# Reading a Charged and Greasy Helical Site: A Nanobody Against a DUF559 Domain

The target is a DUF559 domain-containing protein known from metagenomic sequence, and the binder is a nanobody. The site poses a mixed chemical problem: nonpolar side chains that reward close packing lie among acids and lysines that reward a matching charge and punish a like one. A good binder must satisfy both demands with neighboring residues.

Target sequence: MVEENFTDIEQMVEDWLIKHKIPYQSQVSLRGGAFELGGSKIDFIIEGNICLRIQGSYWHSGVEKIGRDAVQRELLESDGWIIVDLWEDIIKDPARFDQAMRLAIQGEEMPH

Starting nanobody sequence: EVQLVESGGGLVQAGGSLRLSCVASGITLEDDIMAWYRQPPGNERDWVATIFRALIYYADSVKGRFTVSRDNAKNTLYLQMNSLEPEDTATYYCWDSQAGIWGQGTLVTVSS

Computed backbone of the complex, before any changes:
């Protein structure tokens, strides 16, 4: 029943992974999750070491959230993880979404 | 074999309405990510709208005027276009995630 907790936009990412036969883990807590400093709940882990973070609108994010996400990225990267942020405005345009996911499975992000 | 066939385009006066259809064969549309795009004459293809399950996104330029819907029994995606403006003149294409292809398009011309 874990998949029933996905938002619609997270389900779009999962659908892509399944369709392209990319093994993944979902809703993974790293560094103690939300209860510890620098902890993260990761939407997907793919290729064993790539963390996909599904992000809402950058324009509607507060400065504290942007800063917290940057610190979390640095901490996870220091642990050896590759972090790929996937933004809602990219995901909702399926042609851009497909391109972003093809880069993501190589550990790369689309330029802003 | 998967095919997408758009229809319903034509010439319409500004302020008018058209409904576009995209009939799919060889697939079942129920859980697919589907989208409408348009290519104005001499310009790049622009994203118009996306539908995935209950999730619907629109480009800002069409929000409030266009409505996407799907009839799973007819395996058909629709785009209802109201309050048409000359800037809506384009060839309209549907897209489906399972197929990964484009239809041949249907031309919409909005006269002023």
């Amino acid at each position: 029943m874990v998949e029933e907790n996905f938002t619609d936009i997270e389900q779009m990412v999962e659908d892509w992974l399944i369709k392209h036969k990319i093994p993944y883990q979902s809703q993974v807590s790293l560094r103690g999750g939300a209860f510890e400093l620098g902890g993260s709940k990761i939407d997907f882990i793919i290729e064993g070491n790539i963390c996909l973070r599904i992000q809402g609108s950058y324009w509607h994010s507060g400065v504290e959230k942007i800063g917290r996400d940057a610190v979390q990225r640095e901490l996870l990267e220091s642990d050896g993880w590759i972090i790929v942020d996937l933004w809602e405005d990219i995901i909702k345009d399926p042609a851009r979404f497909d391109q972003a996911m093809r880069l993501a499975i190589q550990g790369e992000e689309m330029p802003h | 074999e998967v095919q997408l066939v758009e229809s319903g385009g034509g010439l319409v006066q500004a302020g008018g309405s058209l409904r576009l259809s995209c009939v799919a064969s060889g697939i079942t549309l129920e859980d697919d990510i589907m989208a409408w795009y348009r290519q104005p004459p001499g310009n790049e293809r622009d994203w118009v709208a996306t539908i995935f399950r209950a999730l619907i996104y629109y480009a800002d330029s069409v929000k409030g005027r266009f409505t996407v819907s799907r009839d799973n029994a007819k395996n058909t995606l629709y785009l209802q276009m109201n309050s048409l403006e000359p800037e809506d003149t384009a060839t309209y294409y549907c897209w489906d995630s399972q197929a990964g292809i484009w239809g041949q398009g249907t031309l919409v011309t909005v006269s002023s």

Residues are numbered sequentially along each chain as shown, not by an antibody scheme.

The target surface is mostly helical. One stretch supplies D8, I9, Q11, M12, D15 and K19; the other supplies K92, P94, A95, F97 and D98, with D93 in a loop. In the starting model, the binder's CDR2 covers the first stretch: F52 packs on Q11, M12 and D15, and L55 on D8. CDR2 also reaches the second stretch, where Y57 packs on K92, while T50 packs on P94 and hydrogen-bonds to the backbone of K92. From CDR1, I33 packs on M12, P94 and F97, and A35 on P94. CDR3 adds W95, also on P94. Framework residues Y37 and W47 engage D93 and K92, and Y37 also hydrogen-bonds to the backbone of A95.

The structures and the outcomes below are all computed; no experiment has tested any of them. Each variant is built on the best design so far and replaces it only if predicted to bind better. Otherwise its mutations are dropped.

## F52M, A54K, I56T and Y57L

Grafting F52M, A54K, I56T and Y57L onto the starting design is predicted to loosen its grip on the target greatly. F52 had packed on the target's Q11, M12 and D15, and Y57 on K92; A54 and I56 had no steady contact. The model finds no reliable placement for the variant, so its new contacts cannot be read. Losing two aromatic rings at once may contribute, but the four mutations are not separated.

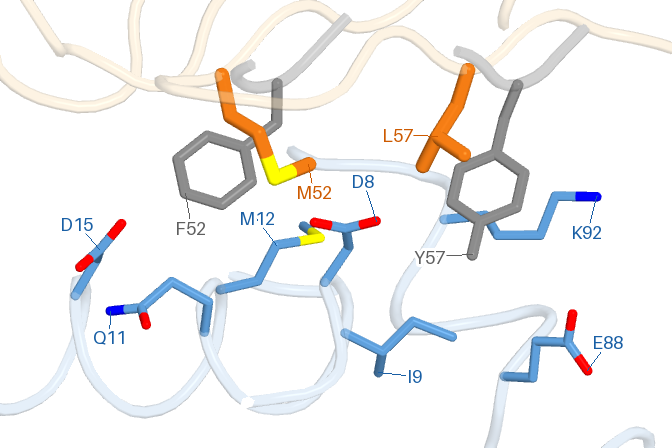
Close-up of F52M and Y57L near target residues D8, M12, D15 and K92, with the old side chains gray, the new ones orange and the target's residues blue. Dashes in these pictures mark polar contacts in a single prediction; the text follows the consensus of the predictions, so the two can differ.

## F52Y and Y57F

According to the prediction, the F52Y and Y57F variant binds the target better than the starting design. Y52 still packs on the target's M12 and D15, gives up Q11, and gains a hydrogen bond to D15. F57 keeps K92 and adds D8, I9 and M12. Plausibly, each ring now suits its surroundings: a hydroxyl near an acid, and a purely nonpolar ring beside I9 and M12. The gain belongs to the pair, and both mutations are carried forward.

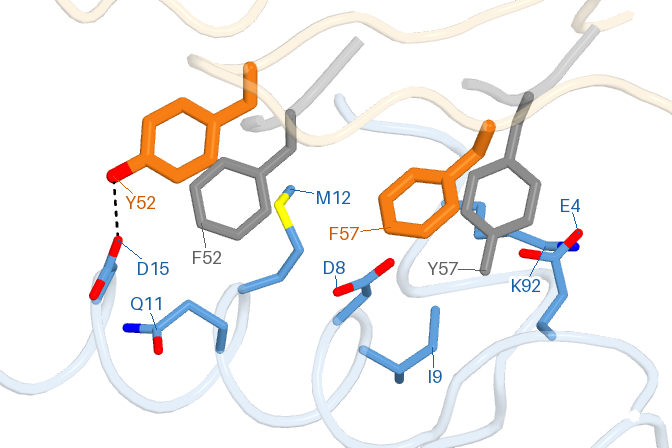
Close-up of F52Y and Y57F with target residues D8, I9, M12, D15 and K92.

## Y52D and L55R

The Y52D and L55R substitutions are predicted to reduce affinity for the target. In the best design so far, L55 packs on the target's D8, Q11 and M12. R55 keeps all three and adds a salt bridge with D15. D52, however, replaces a hydrogen-bonding tyrosine with a negative charge close to that same D15, and I33 loses M12. The likely reason is repulsion between the two acids, which the new salt bridge does not appear to offset.

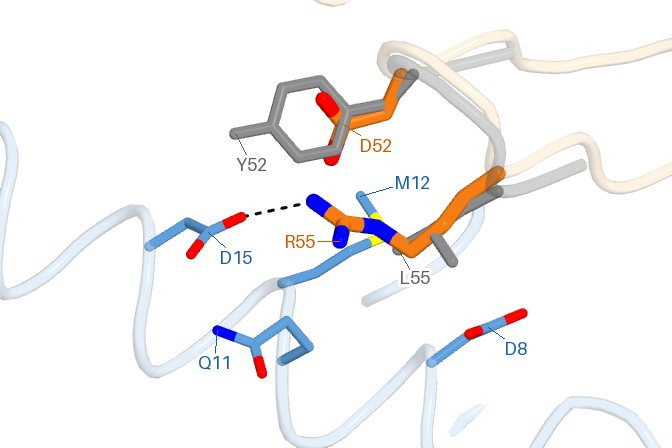
Close-up of Y52D and L55R with target residues D8, Q11, M12 and D15.

## Y52R, R53S, L55F and F57L

Against the target, the Y52R, R53S, L55F and F57L variant is predicted to perform far worse than the best design so far. The mutations alter a continuous patch: Y52 and R53 both engage the target's D15, the latter through a salt bridge, while L55 and F57 pack around D8 and M12. No trustworthy arrangement emerges from the model. Serine cannot replace arginine's charge, which may matter, but the blame cannot be divided among four changes.

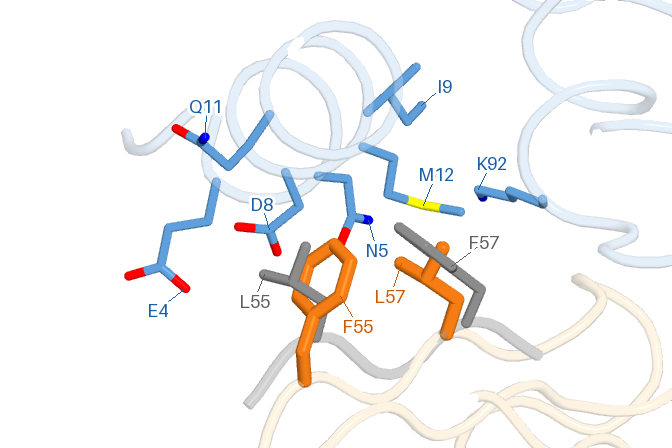
Close-up of L55F and F57L with target residues D8, I9, Q11, M12 and K92.

## A35D, Y52G, L55V and F57A

In the A35D, Y52G, L55V and F57A variant, recognition of the target is predicted to be much poorer than in the best design so far. A35 had packed on the target's P94; Y52, L55 and F57 had covered the helix bearing D8, M12 and D15. The prediction leaves the variant's position unresolved. Glycine and alanine remove two large aromatic side chains, a probable loss of packing, though A35D and L55V changed alongside them.

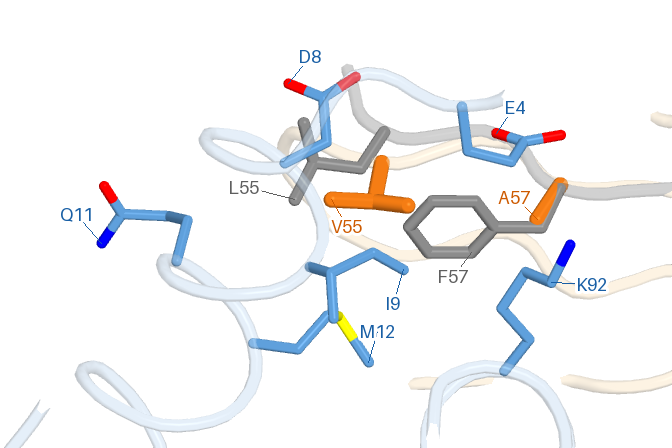
Close-up of L55V and F57A, laid onto the earlier design's pose, with target residues D8, I9, Q11, M12 and K92.

## I33L and L55Y

Binding to the target under I33L and L55Y is predicted to be severely impaired. I33 had packed on the target's M12 and P94, and L55 on D8, Q11 and M12. The variant has no dependable modelled pose, so neither new side chain can be assigned a contact. Leucine closely resembles isoleucine, whereas tyrosine is larger and more polar than leucine. That makes L55Y the more drastic change, but not a proven culprit.

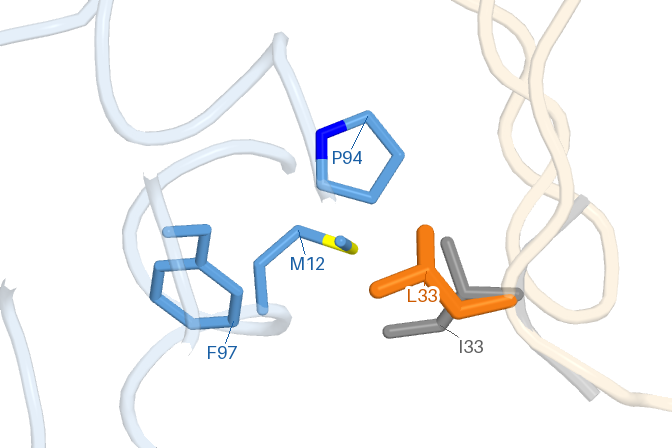
Close-up of I33L, laid onto the earlier design's pose, with target residues M12, P94 and F97.

## Y52R, L55V, Y58L and W95F

Grafting Y52R, L55V, Y58L and W95F onto the best design so far is predicted to loosen its grip on the target. R52 forms a salt bridge with the target's D15 but no longer packs on M12. V55 keeps D8 and loses Q11 and M12. F95 retains W95's packing on P94 and A95, and position 58 has no steady contact before or after. The likely cost is the nonpolar packing on M12, given up at two positions.

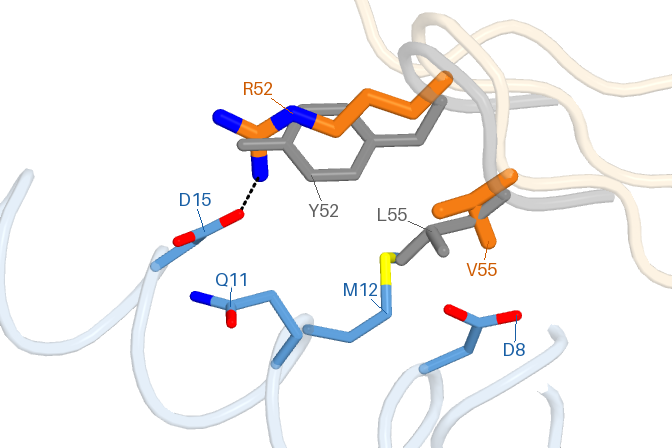
Close-up of Y52R and L55V with target residues D8, Q11, M12 and D15.

## Y52L and L55A

According to the prediction, the Y52L and L55A variant binds the target far worse than the best design so far. L52 still packs on the target's M12 but loses both the packing and the hydrogen bond at D15. A55 keeps D8 and loses Q11 and M12. Leucine has no polar group to offer an acid, and alanine is smaller than leucine, so the pair probably sacrifices polar and nonpolar contact together.

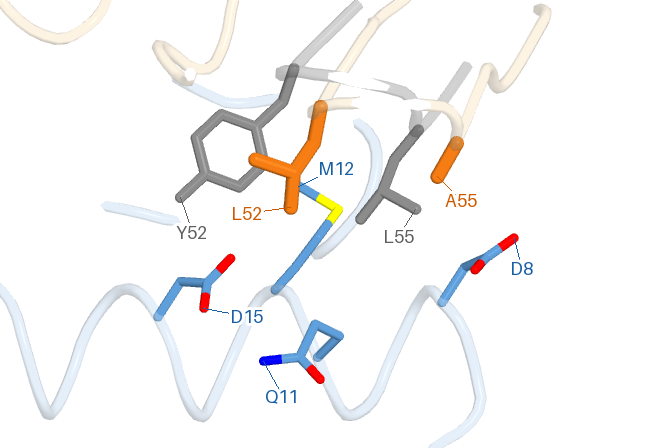
Close-up of Y52L and L55A with target residues D8, Q11, M12 and D15.

## Y52M, I56T, F57L and G100D

The Y52M, I56T, F57L and G100D substitutions are predicted to reduce affinity for the target sharply. Y52 had served the target's M12 and D15, and F57 had packed on D8, I9, M12 and K92; I56 and G100 had no steady contact. The modelled complex is too uncertain to interpret. Methionine lacks tyrosine's hydroxyl, and leucine lacks phenylalanine's ring, so both central positions lose a useful feature, perhaps explaining part of the result.

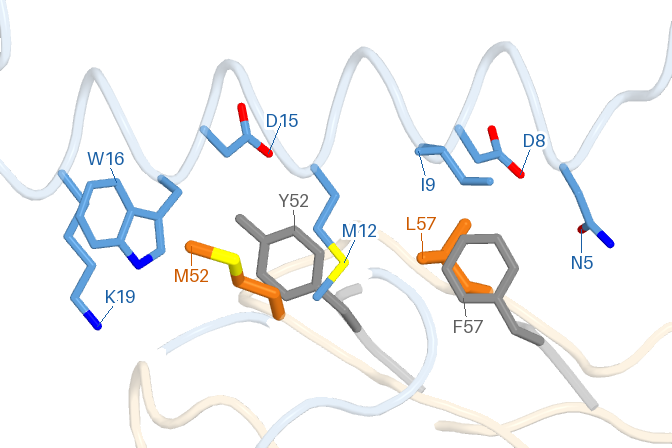
Close-up of Y52M and F57L with target residues D8, I9, M12, D15 and K92's neighboring helix partner K19.

## I33V, Y52R, R53K and Y58R

Against the target, the I33V, Y52R, R53K and Y58R variant is predicted to perform far worse than the best design so far. Much of the interface survives: V33 still packs on the target's M12 and P94, and R52 packs on M12 and D15 while forming a salt bridge with D15. W102 even gains A95. Against this, K53 loses R53's salt bridge with D15, L55 loses Q11, and R58 touches nothing steadily. These modest losses do not fully explain so large a drop.

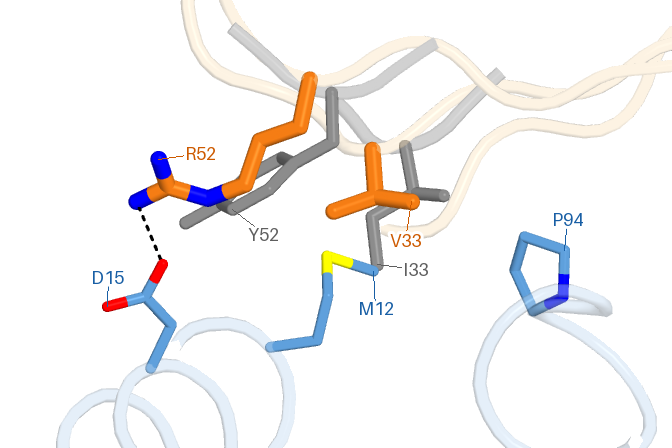
Close-up of I33V and Y52R with target residues M12, D15 and P94.

## F57D and W95N

In the F57D and W95N variant, recognition of the target is predicted to be much poorer than in the best design so far. F57 had packed on the target's D8, I9, M12 and K92, and W95 on P94 and A95. The model offers no convincing pose for the replacements. Aspartate at 57 would bring a negative charge to a largely nonpolar patch that also contains D8, a plausible liability, but W95N removes a second aromatic ring.

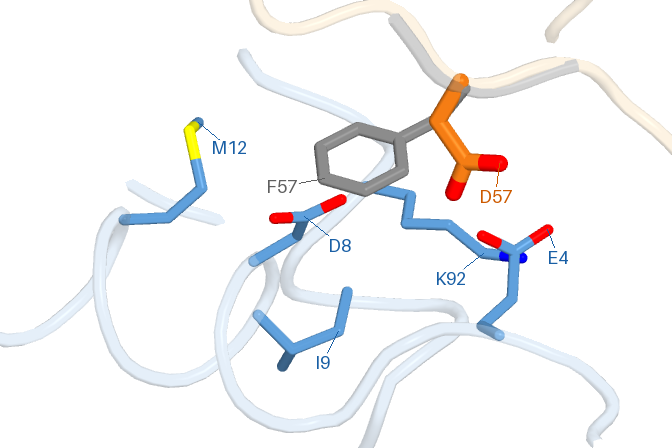
Close-up of F57D, laid onto the earlier design's pose, with target residues D8, I9, M12 and K92.

## I33L, T50W, Y52D and L55Y

Binding to the target under I33L, T50W, Y52D and L55Y is predicted to be badly impaired, and the whole pose shifts. W50 packs on the target's M12, K92 and P94 but loses T50's hydrogen bond to the backbone of K92. L33 trades M12 for F97, and Y55 moves to E4. F57 loses D8, I9 and K92. Y37 packs on A95 and W47 on P94, yet binder D46 now lies close to D93, and D52 close to D15. These two pairs of like charges probably hurt, among several other changes.

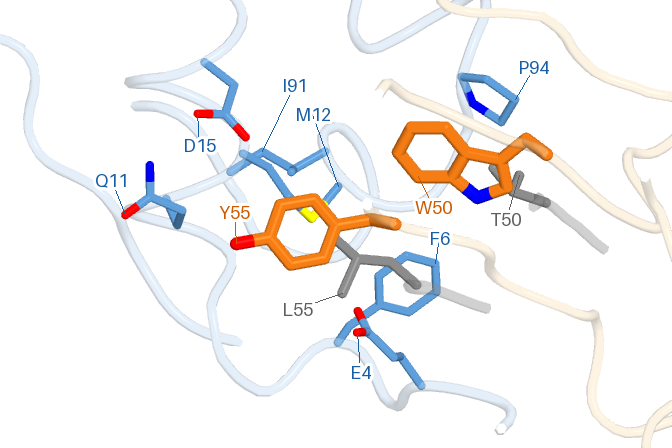
Close-up of T50W and L55Y with target residues E4, Q11, M12, D15 and P94.

## T50K, Y52N, R53S and F57I

Grafting T50K, Y52N, R53S and F57I onto the best design so far is predicted to loosen its grip on the target greatly. T50 had joined the backbone of the target's K92 and packed on P94, Y52 and R53 had engaged D15, and F57 had packed around M12. The variant's placement remains unclear. Lysine at 50 would add a positive charge near K92, a possible source of repulsion, but three other contacting residues changed too.

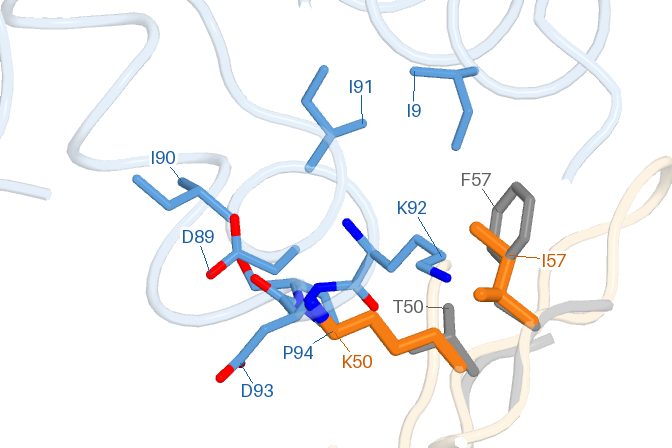
Close-up of T50K and F57I, laid onto the earlier design's pose, with target residues I9, K92, D93 and P94.

## I33L, Y52F, R53H and L55T

According to the prediction, the I33L, Y52F, R53H and L55T variant binds the target worse than the best design so far. F52 packs broadly, on the target's M12, D15, W16 and K19, but loses the hydrogen bond to D15. H53 packs on D15 without R53's salt bridge. T55 loses Q11, and L33 exchanges M12 for F97. Binder D32 gains a salt bridge with K19. Weaker polar pairing with D15 is a reasonable explanation, since extra packing does not rescue the group.

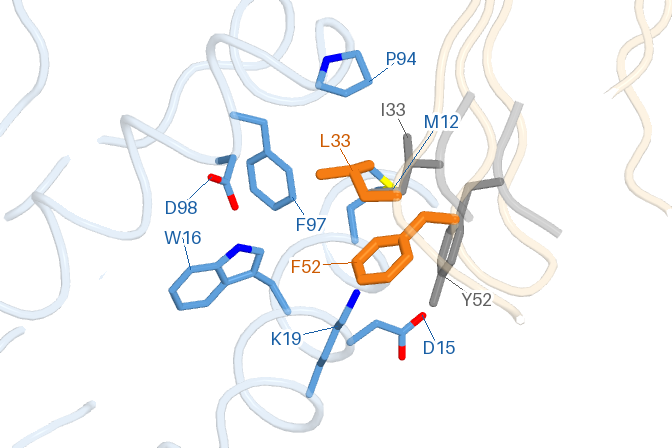
Close-up of I33L and Y52F with target residues M12, D15, W16, K19, P94 and F97.

## E30K, L55I, Q98D and G100Q

The E30K, L55I, Q98D and G100Q substitutions are predicted to enhance affinity for the target. I55 keeps L55's packing on the target's D8, Q11 and M12. In CDR3, binder D98 forms a salt bridge with K19, and Q100 hydrogen-bonds to the target's own D98. K30, like E30, has no steady contact. W95 loses P94 and A95, so the new polar contacts probably outweigh that packing. All four mutations are carried forward, without credit to any one.

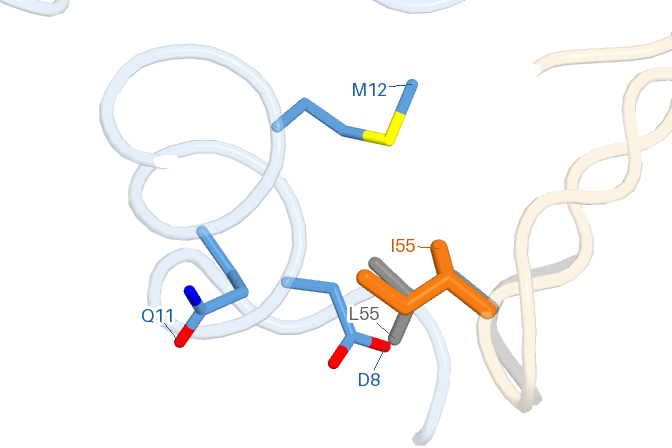
Close-up of L55I with target residues D8, Q11 and M12.

## D31R, A35R, Y52E and F57Y

Against the target, the D31R, A35R, Y52E and F57Y variant is predicted to perform far worse than the best design so far. In that design, D31 makes a backbone hydrogen bond to the target's K19, A35 packs on P94, and Y52 packs on M12, D15 and K19 while hydrogen-bonding to D15. The model cannot place the variant securely. Glutamate at 52 would set a negative charge near D15, a likely problem, though not one isolated here.

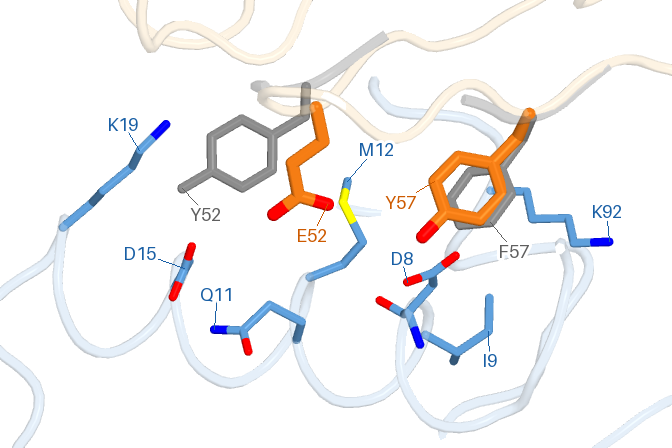
Close-up of Y52E and F57Y, laid onto the earlier design's pose, with target residues D8, M12, D15, K19 and K92.

## D31Y and Y52G

In the D31Y and Y52G variant, recognition of the target is predicted to be poorer than in the best design so far. Y31 loses the backbone hydrogen bond to the target's K19, and G52 loses every contact with M12, D15 and K19. W95 regains its packing on P94 and A95. Glycine has no side chain with which to replace tyrosine's contacts, and the recovered tryptophan packing apparently does not compensate.

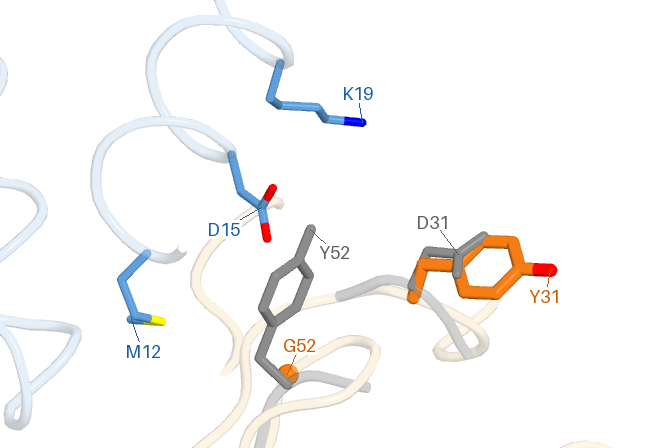
Close-up of D31Y and Y52G with target residues M12, D15 and K19.

## T50F, Y52D, Y58K and D98Y

Binding to the target under T50F, Y52D, Y58K and D98Y is predicted to be strongly impaired. T50 had bonded to the backbone of the target's K92, Y52 had engaged D15, and binder D98 had paired with K19; Y58 had no steady contact. No firm pose is available for comparison. D98Y removes the negative charge that faced K19, while Y52D adds one near D15, so both changes plausibly work against the local charges.

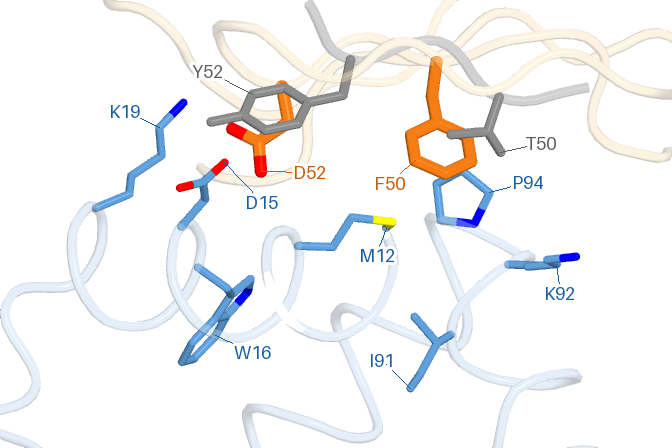
Close-up of T50F and Y52D with target residues M12, D15, K19, K92 and P94.

## The best design overall

The overall best is the variant that introduced E30K, L55I, Q98D and G100Q on top of F52Y and Y57F. It is predicted to bind far better than the starting design, and its modelled interface is confident. One blemish remains: framework K63 lies close to the target's K92, a pair of like charges.

Final nanobody sequence: EVQLVESGGGLVQAGGSLRLSCVASGITLKDDIMAWYRQPPGNERDWVATIYRAIIFYADSVKGRFTVSRDNAKNTLYLQMNSLEPEDTATYYCWDSDAQIWGQGTLVTVSS

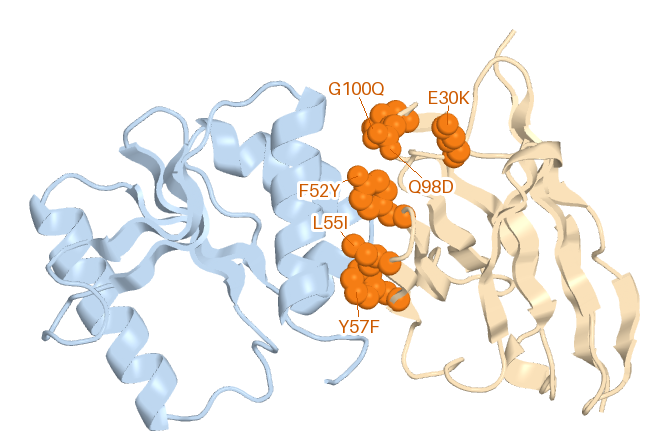
The whole final complex, with the target pale blue, the binder pale orange and the side chains that differ from the start shown as orange spheres.

## What this target wants from a binder

The predictions favor a CDR2 that combines aromatic packing with carefully placed polarity. At position 52, tyrosine serves best: it packs on the target's M12 and hydrogen-bonds to D15. Phenylalanine packs well without that bond, and arginine can pair with D15, but neither improved a later variant. Acids there risk repulsion from D15. Arginine at 53 adds a salt bridge with D15; serine, lysine and histidine appeared only in poorer variants.

Position 55 favors leucine or isoleucine against D8, Q11 and M12. Smaller side chains lost some of those contacts, and arginine kept them but came with a harmful partner. Position 57 favors phenylalanine across D8, I9, M12 and K92; leucine, isoleucine, alanine and aspartate never gave a confident pose.

Toward the second stretch, the predictions favor keeping threonine at 50, for the backbone of K92, and small, nonpolar alanine at 35, against P94. Isoleucine at 33 suits M12 and P94, though valine kept the same contacts. Y37 and W47 anchor D93 and K92 and were never varied. In CDR3, aspartate at 98 answers K19 and glutamine at 100 reaches the target's D98, while W95's packing seems dispensable.

The general advice is to keep acids away from D8, D15 and D93, keep extra positive charge away from K92, and avoid trading a packed ring for charge alone. Because the mutations always came in groups, these remain preferences for each position, not measured contributions.